A minibinder against a CarD-like RNA polymerase-interacting protein

A phenylalanine on a β-strand marked the site, offering a binder both an aromatic ring to lean on and a backbone to pair with. It belonged to a CarD-like/TRCF RNAP-interacting domain-containing protein from unclassified Armatimonadota. All structures and binding outcomes here were predicted by a computer model of the interface, not measured.

Target sequence: MDVGDTVLHPRYGVGIIDSIESREQDGEKREFYVIPKPSISSTIFVPVEAADELGLRPVATPQELEQAVKILLGESQEAKSVQGLRSLSWGDPLALAQVIRRQATEPKSRYPKVSEQHQLKRAKRLLAEELSAVLGMSEESISALVDSGQSAQRKHA

Starting 64-residue minibinder: MTLAERLAERIRRLWRLEGEEADVRVEQDPETGRLTAYIAEVGSPDFEILRETPEQVEEFLRRH

Predicted complex (target, then binder):
């Protein structure tokens, strides 16, 4: 991963690596990827040597994210066992889509706990950011998929 | 509590709602009033720096 790359952080979401900066951490100089968040006055610092272990990665391919869209619509076979919110692989867009779809189809008799509501919101936010960055989907289209499992505009259907 | 202390505690609370702990330190520039928050997941080497005006912090605290 280099300066100028669009990346996903499993906590902070999508960003672009703006620079590499040396900073002291715990009495030791380390190099950090510097990743500004475009919509807020916030900047994320990720150690270069630990970035892979921390789950920082390039954004997924359009093909992979189109598969995530199919999962959200219920139009694709789930290829693997579905992860629950407590064991979720936060950096995997297919896992995020599977969890979001499962929660959308769960019986409504069970109200999720506050922590589960926040984790689901995080999953939706992470996937929405990646869909926007890679597929160029509108906010309306993403909202329909992530919140309702529906296509926002069905002009060709 | 100072504005900086209020921001730090609110950030820690928001992290706890997601099941995580954050180390949060907030400084306020006495000349400009601008607040700088240094936010890290406990045990993680990555971190976030957030810079806001007092007005932005007050709005954040109202919303969250």
């Amino acid at each position: 991963m280099d300066v100028g790359d669009t990346v996903l952080h499993p906590r902070y979401g999508v960003g672009i690596i703006d620079s590499i900066e040396s900073r002291e951490q715990d009495g030791e100089k380390r190099e950090f990827y510097v990743i500004p968040k475009p919509s807020i006055s916030s900047t994320i610092f990720v150690p270069v040597e630990a970035a892979d272990e921390l789950g920082l990665r390039p954004v997924a391919t359009p093909q992979e994210l189109e598969q995530a869209v199919k999962i959200l619509l219920g139009e694709s076979q789930e290829a693997k066992s579905v992860q629950g919110l407590r064991s979720l692989s936060w950096g995997d867009p297919l896992a995020l889509a599977q969890v979001i779809r499962r929660q959308a189809t769960e019986p409504k008799s069970r109200y999720p706990k506050v922590s589960e509501q926040h984790q689901l919101k995080r999953a939706k936010r992470l996937l929405a950011e990646e869909l926007s960055a890679v597929l160029g989907m509108s906010e309306e289209s993403i909202s329909a998929l992530v919140d309702s499992g529906q296509s926002a505009q069905r002009k060709h259907a | 509590m100072t504005l900086a202390e209020r921001l730090a505690e609110r950030i820690r609370r928001l992290w706890r709602l997601e099941g995580e702990e954050a180390d949060v330190r907030v400084e306020q520039d006495p000349e400009t009033g601008r607040l700088t928050a240094y936010i890290a997941e406990v045990g993680s080497p990555d971190f976030e720096i957030l810079r806001e005006t007092p007005e932005q912090v007050e709005e954040f605290l109202r919303r969250h």

The binder's third strand ran along target Ser41 to Phe45, the phenylalanine in question, pairing through the backbones of Phe47, Ile49 and Arg51. In the preceding loop, binder Pro45 and Asp46 lay against target Leu54. On the first helix and the loop after it, binder Trp15, Glu18 and Glu20 surrounded target Arg11, while Leu17 met target His118. Each mutant was made from the best design so far, the working design.

The first mutant, Glu41→Asp, Asp46→Phe, Ile49→Met and Leu50→Phe, was disfavored by the calculation. On the pairing strand, Met49 reached target Arg23 and Phe32, and Phe50 found Tyr12 and Ile44, while Asp41 stayed marginal. But the loop lost its hydrogen bond to target His9, and position 49 switched backbone partners from target Thr43 to Phe45. The extra hydrophobic contact seems to have come with a slipped strand register.

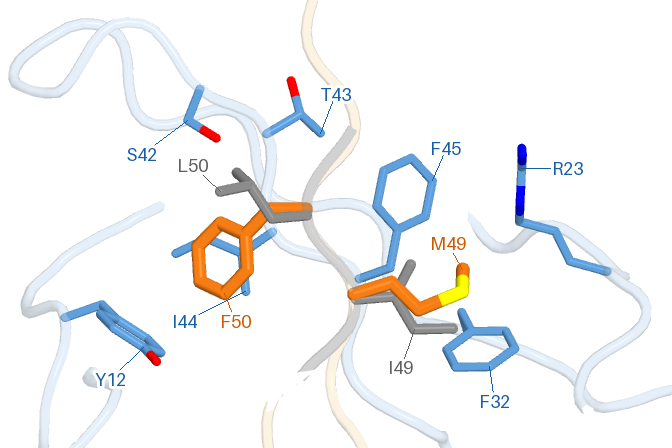
Ile49→Met and Leu50→Phe near target Tyr12, Phe32 and Phe45, with old side chains gray, new ones orange and target residues blue. Each close-up shows one of several predicted models, with close polar atoms joined by dashes; the text follows the consensus of the predictions, so the two can differ.

Ile39→Tyr, Pro45→Ile, Phe47→Gly and Glu52→Gln together were strongly disfavored, and the binder could not be placed reliably. Glycine removed the ring that had rested on target Phe32 and Phe45, and isoleucine replaced a rigid proline beside target Pro47. Either seems a likelier cause than the mutations at 39 and 52, which had only grazed the target.

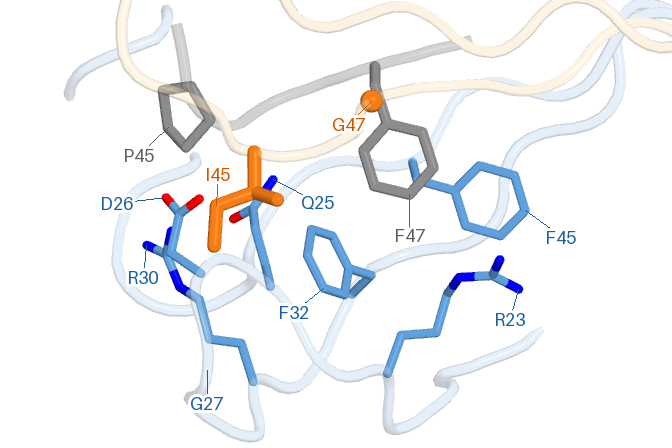
Phe47→Gly and Pro45→Ile laid onto the earlier pose, near target Gln25, Phe32 and Phe45.

The calculation also heavily disfavored Glu20→Gln, Ser44→Phe, Phe47→Trp and Glu48→Asn. Trp47 kept the backbone pairing with target Phe45 but traded Phe32 for Arg23. Gln20 reduced a salt bridge with target Arg11 to a hydrogen bond, and the shorter Asn48 lost its bond to target Ser42. New contacts, including binder Phe44 on target Leu54, evidently did not compensate.

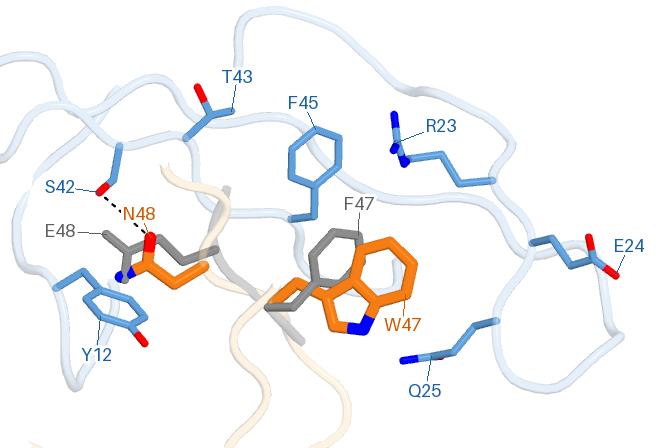
Phe47→Trp and Glu48→Asn with target Tyr12, Arg23, Ser42 and Phe45.

A mutant carrying Leu17→Ile, Ser44→Ala, Phe47→His and Arg51→Met was disfavored by a wide margin. Ile17 still met target His118, and Ala44 gave up only a faint contact. The more polar His47, however, left target Phe32 and Phe45, and Met51 paired with target Thr43 instead of Ser41, suggesting that the strand had slid.

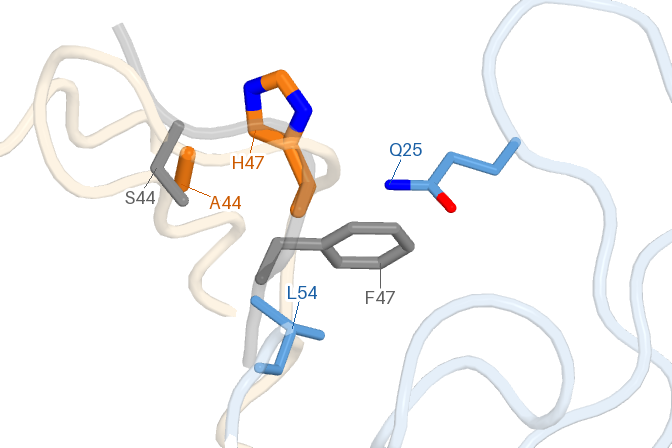
Phe47→His and Ser44→Ala with target Gln25 and Leu54.

Trp15→Asn with Leu50→Met was strongly disfavored. The helix's tryptophan had lain against target Arg11 and the strand's leucine against target Ser42. The mutant gave no dependable pose, so there were no new contacts to show which mutation mattered.

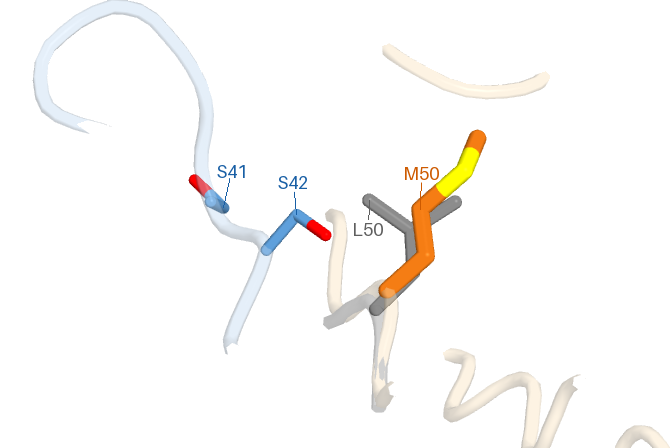
Leu50→Met laid onto the earlier pose, beside target Ser41 and Ser42.

Next came Ile39→Met and Phe47→Leu, which the calculation sharply disfavored. Position 39 only brushed target Tyr12, before and after. Leu47 lost the backbone bond and packing with target Phe45 and scarcely reached Phe32. Hydrophobicity alone apparently could not replace a flat ring against two aromatic partners.

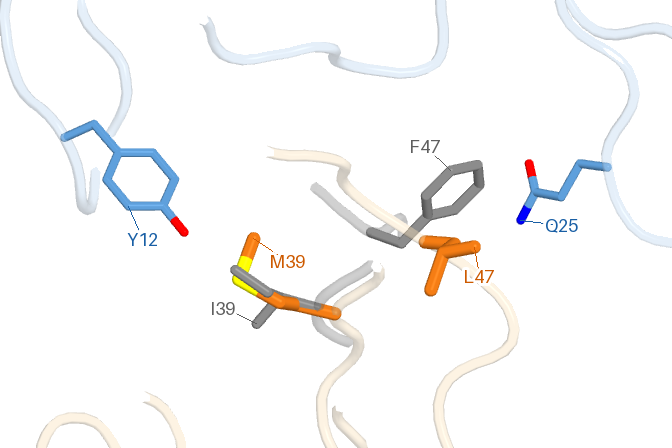
Phe47→Leu and Ile39→Met with target Tyr12 and Gln25.

The pair Glu41→Phe and Asp46→Phe was disfavored. On the second strand, Phe41 settled against target Arg11, which the glutamate had hardly reached. Phe46 moved to target Ala50, giving up the aspartate's hydrogen bond to His9 and its contacts with Val46 and Leu54. That loss was the plausible cost.

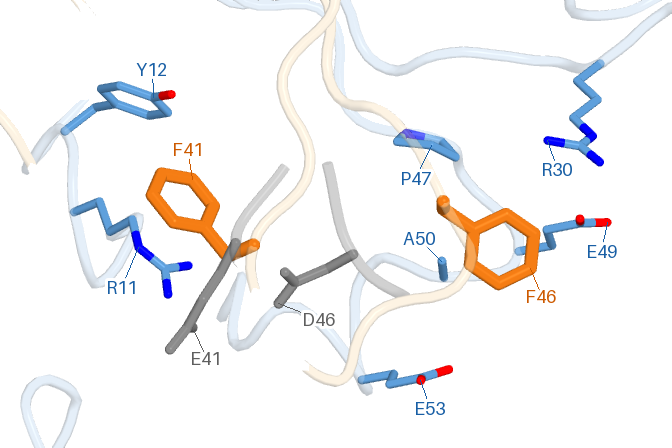
Asp46→Phe and Glu41→Phe with target Arg11, Pro47 and Ala50.

Trp15→Asn, Arg25→Thr, Arg34→Glu and Glu48→Gln were favored by the calculation, and all four entered the working design. Asn15 hydrogen-bonded to target Arg11 where tryptophan had simply rested on it. Gln48 kept target Ser42 and Ile44 and added Tyr12, so a neutral amide may suit this partly hydrophobic spot better than an acid. Binder Glu52 also gained a hydrogen bond to target Ser41. Positions 25 and 34 made no lasting contact, though shedding positive charge might help near an arginine-rich site. No single mutation could be credited, but Asn15 was clearly tolerable in this company.

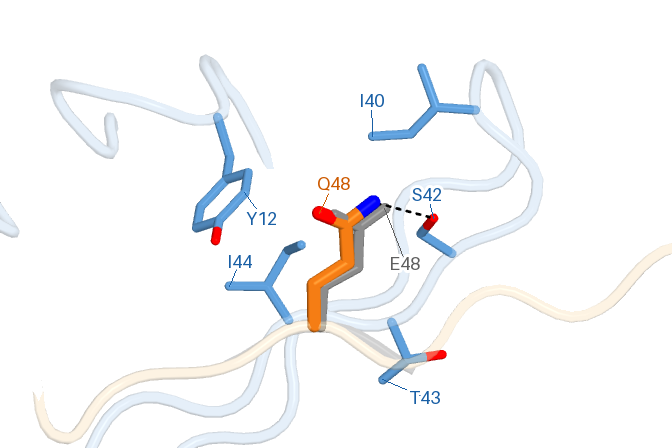
Glu48→Gln with target Tyr12, Ser42 and Ile44.

The calculation favored Glu20→Phe with Ser44→Lys, and both were carried forward. In the working design, Glu20 had been touching target Arg11 without its original salt bridge. Phe20 spanned target Arg11 and Arg122, whose flat guanidinium groups are good partners for an aromatic ring, and binder Glu18 gained a salt bridge to target Arg125. Lys44 only skimmed target Leu54, as serine had, which made the ring the likelier contributor.

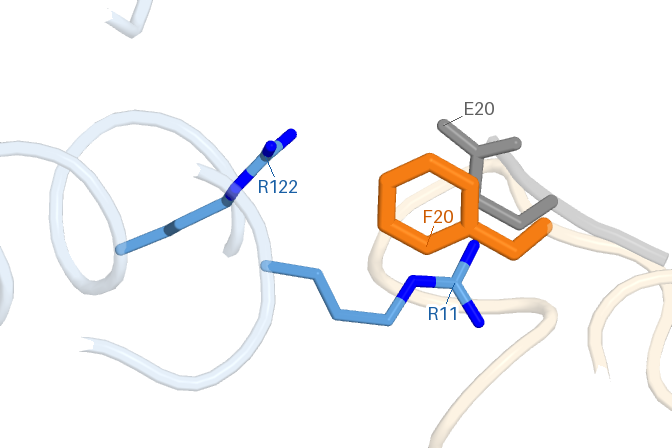
Glu20→Phe with target Arg11 and Arg122.

Leu17→Ala combined with the reversion Gln48→Glu was heavily disfavored. Alanine nearly lost touch with target His118. Glu48 left target Tyr12, Ser42 and Ile44 for His9 and Leu54, and binder Glu52 lost its bond to target Ser41. Glutamate had sat beside Ser42 in the starting design, so its charge alone did not explain the displacement.

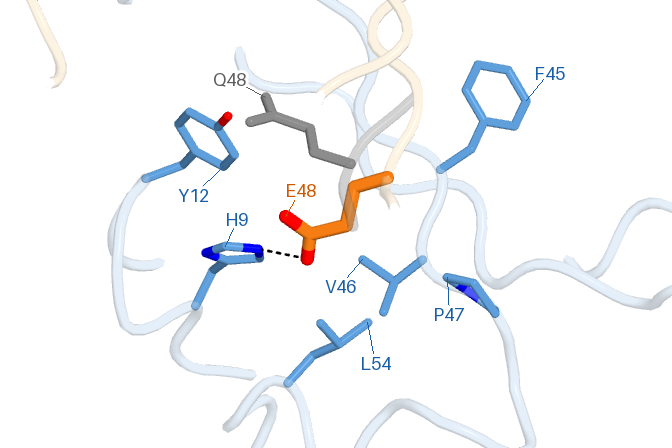
Gln48→Glu with target His9, Tyr12 and Leu54.

With Glu18→Asp, Phe20→Tyr, Phe47→Tyr and Glu52→Ser, the design was disfavored. The binder shifted and its helix gained contacts, with Asp18 bridging target Arg11 and Arg122, while on the strand Ser52 bonded to target Ser41 and Ser42. But Tyr20 largely left the arginines, and Tyr47 lost both packing and backbone pairing with target Phe45. The gains apparently counted for less than what the two phenylalanines had supplied.

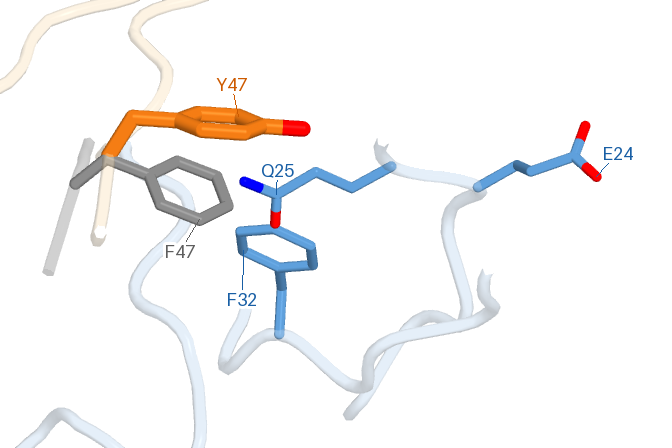
Phe47→Tyr with target Glu24, Gln25 and Phe32.

The calculation strongly disfavored Leu17→Gln, Pro45→Val, Arg51→Tyr and Glu52→Arg. Gln17 stayed on target His118, but the pose changed and both ends of the pairing strand let go. Tyr51 and Arg52 lost the bonds to target Ser41, Val45 lost proline's backbone bond to target Gln25, and binder Asp46 came away from target His9. Proline may have been holding that loop in shape.

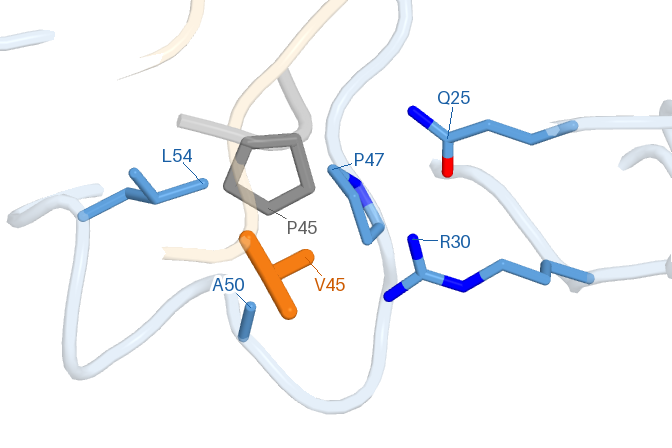
Pro45→Val with target Gln25, Pro47, Ala50 and Leu54.

Met1→Pro and Arg10→Lys were disfavored by a large margin. Neither position, at the amino terminus and in the first helix, had a persistent target contact before or after. Yet the binder moved, and its Pro45 left target Gln25, Pro47 and Leu54. The contacts did not explain why.

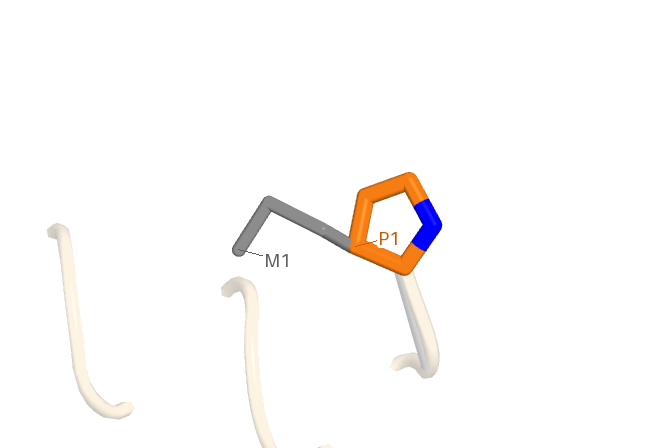
Met1→Pro, with no target residue close enough to be drawn.

Glu41→Gly, Asp46→Glu, Phe47→Leu and Ile49→Leu made a strongly disfavored mutant. The backbone bonds at 47 and 49 survived, and Glu46 kept the aspartate's partners. The losses were in side chains: Gly41 dropped a salt bridge that the working design had formed with target Arg11, Leu47 missed target Arg23 and Phe32, and Leu49 came off target Phe45. Strand pairing by itself seemed insufficient.

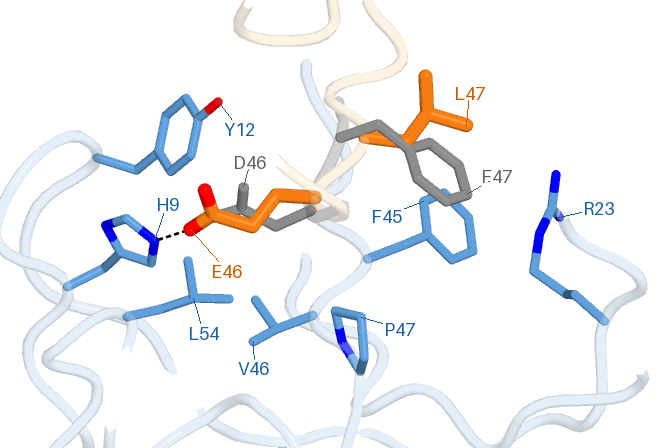
Asp46→Glu and Phe47→Leu with target His9, Arg23 and Phe45.

The combination of Glu34→Arg, Gln48→Glu, Leu50→Met and Glu55→Ala was sharply disfavored by the calculation. Glu48 again went to target His9 and Leu54, while Met50 took over Tyr12 and Ile44, where the glutamine had been. Binder Pro45 lost its usual seat, and positions 34 and 55 remained out of contact. This looked like a two-residue slip of the strand.

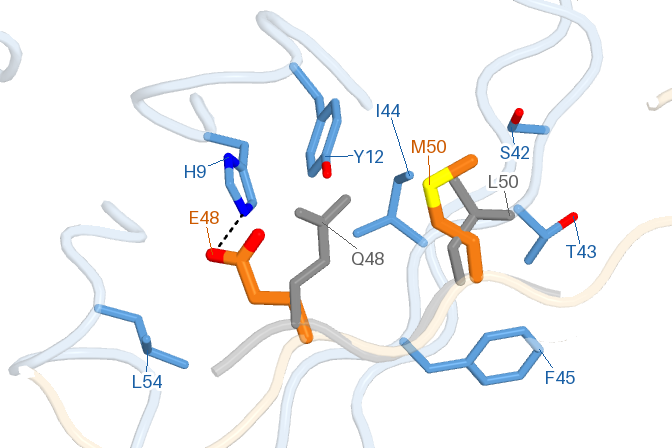
Gln48→Glu and Leu50→Met with target His9, Tyr12, Ile44 and Leu54.

Phe20→Met with Asp46→Asn was disfavored. Asn46 preserved the contacts with target His9, Val46 and Leu54, although without a charge. Met20 kept target Arg11 but not Arg122, and binder Glu41 lost its salt bridge to Arg11. The visible losses pointed to the missing ring, without ruling out a role for the aspartate's charge.

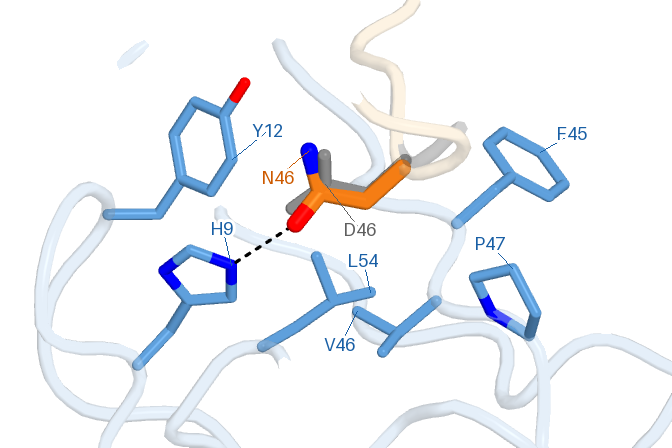
Asp46→Asn with target His9, Val46 and Leu54.

The best design overall carried Trp15→Asn, Glu20→Phe, Arg25→Thr, Arg34→Glu, Ser44→Lys and Glu48→Gln. The calculation strongly favored it over the start, and its interface was predicted with confidence.

Final sequence: MTLAERLAERIRRLNRLEGFEADVTVEQDPETGELTAYIAEVGKPDFQILRETPEQVEEFLRRH

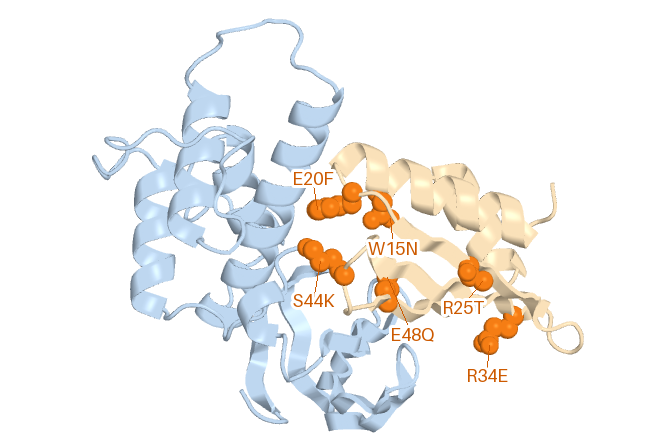
The final complex, with the target pale blue, the binder pale orange and side chains that differ from the start as orange spheres.

The predictions favored a binder strand paired in register with target Ser41 to Phe45. Along it, the preferred binder residues were Phe47 and Ile49 over the target's aromatic patch, a neutral Gln48 beside target Tyr12 and Ser42, and Glu52 bonding to target Ser41. The preceding loop did best with a rigid Pro45 and a small hydrogen-bonding Asp46 facing target His9. Around the target's arginines, the favored arrangement mixed an aromatic Phe20 with polar Asn15 and acidic Glu18 and Glu41, with Leu17 nearby on target His118.

The predictions argued most consistently against replacing binder Phe47: every mutant that did so was disfavored, even with another aromatic residue, though each carried other mutations too. They also argued against phenylalanine at binder position 46, methionine or phenylalanine at 50, and new contacts gained at the expense of the strand's register.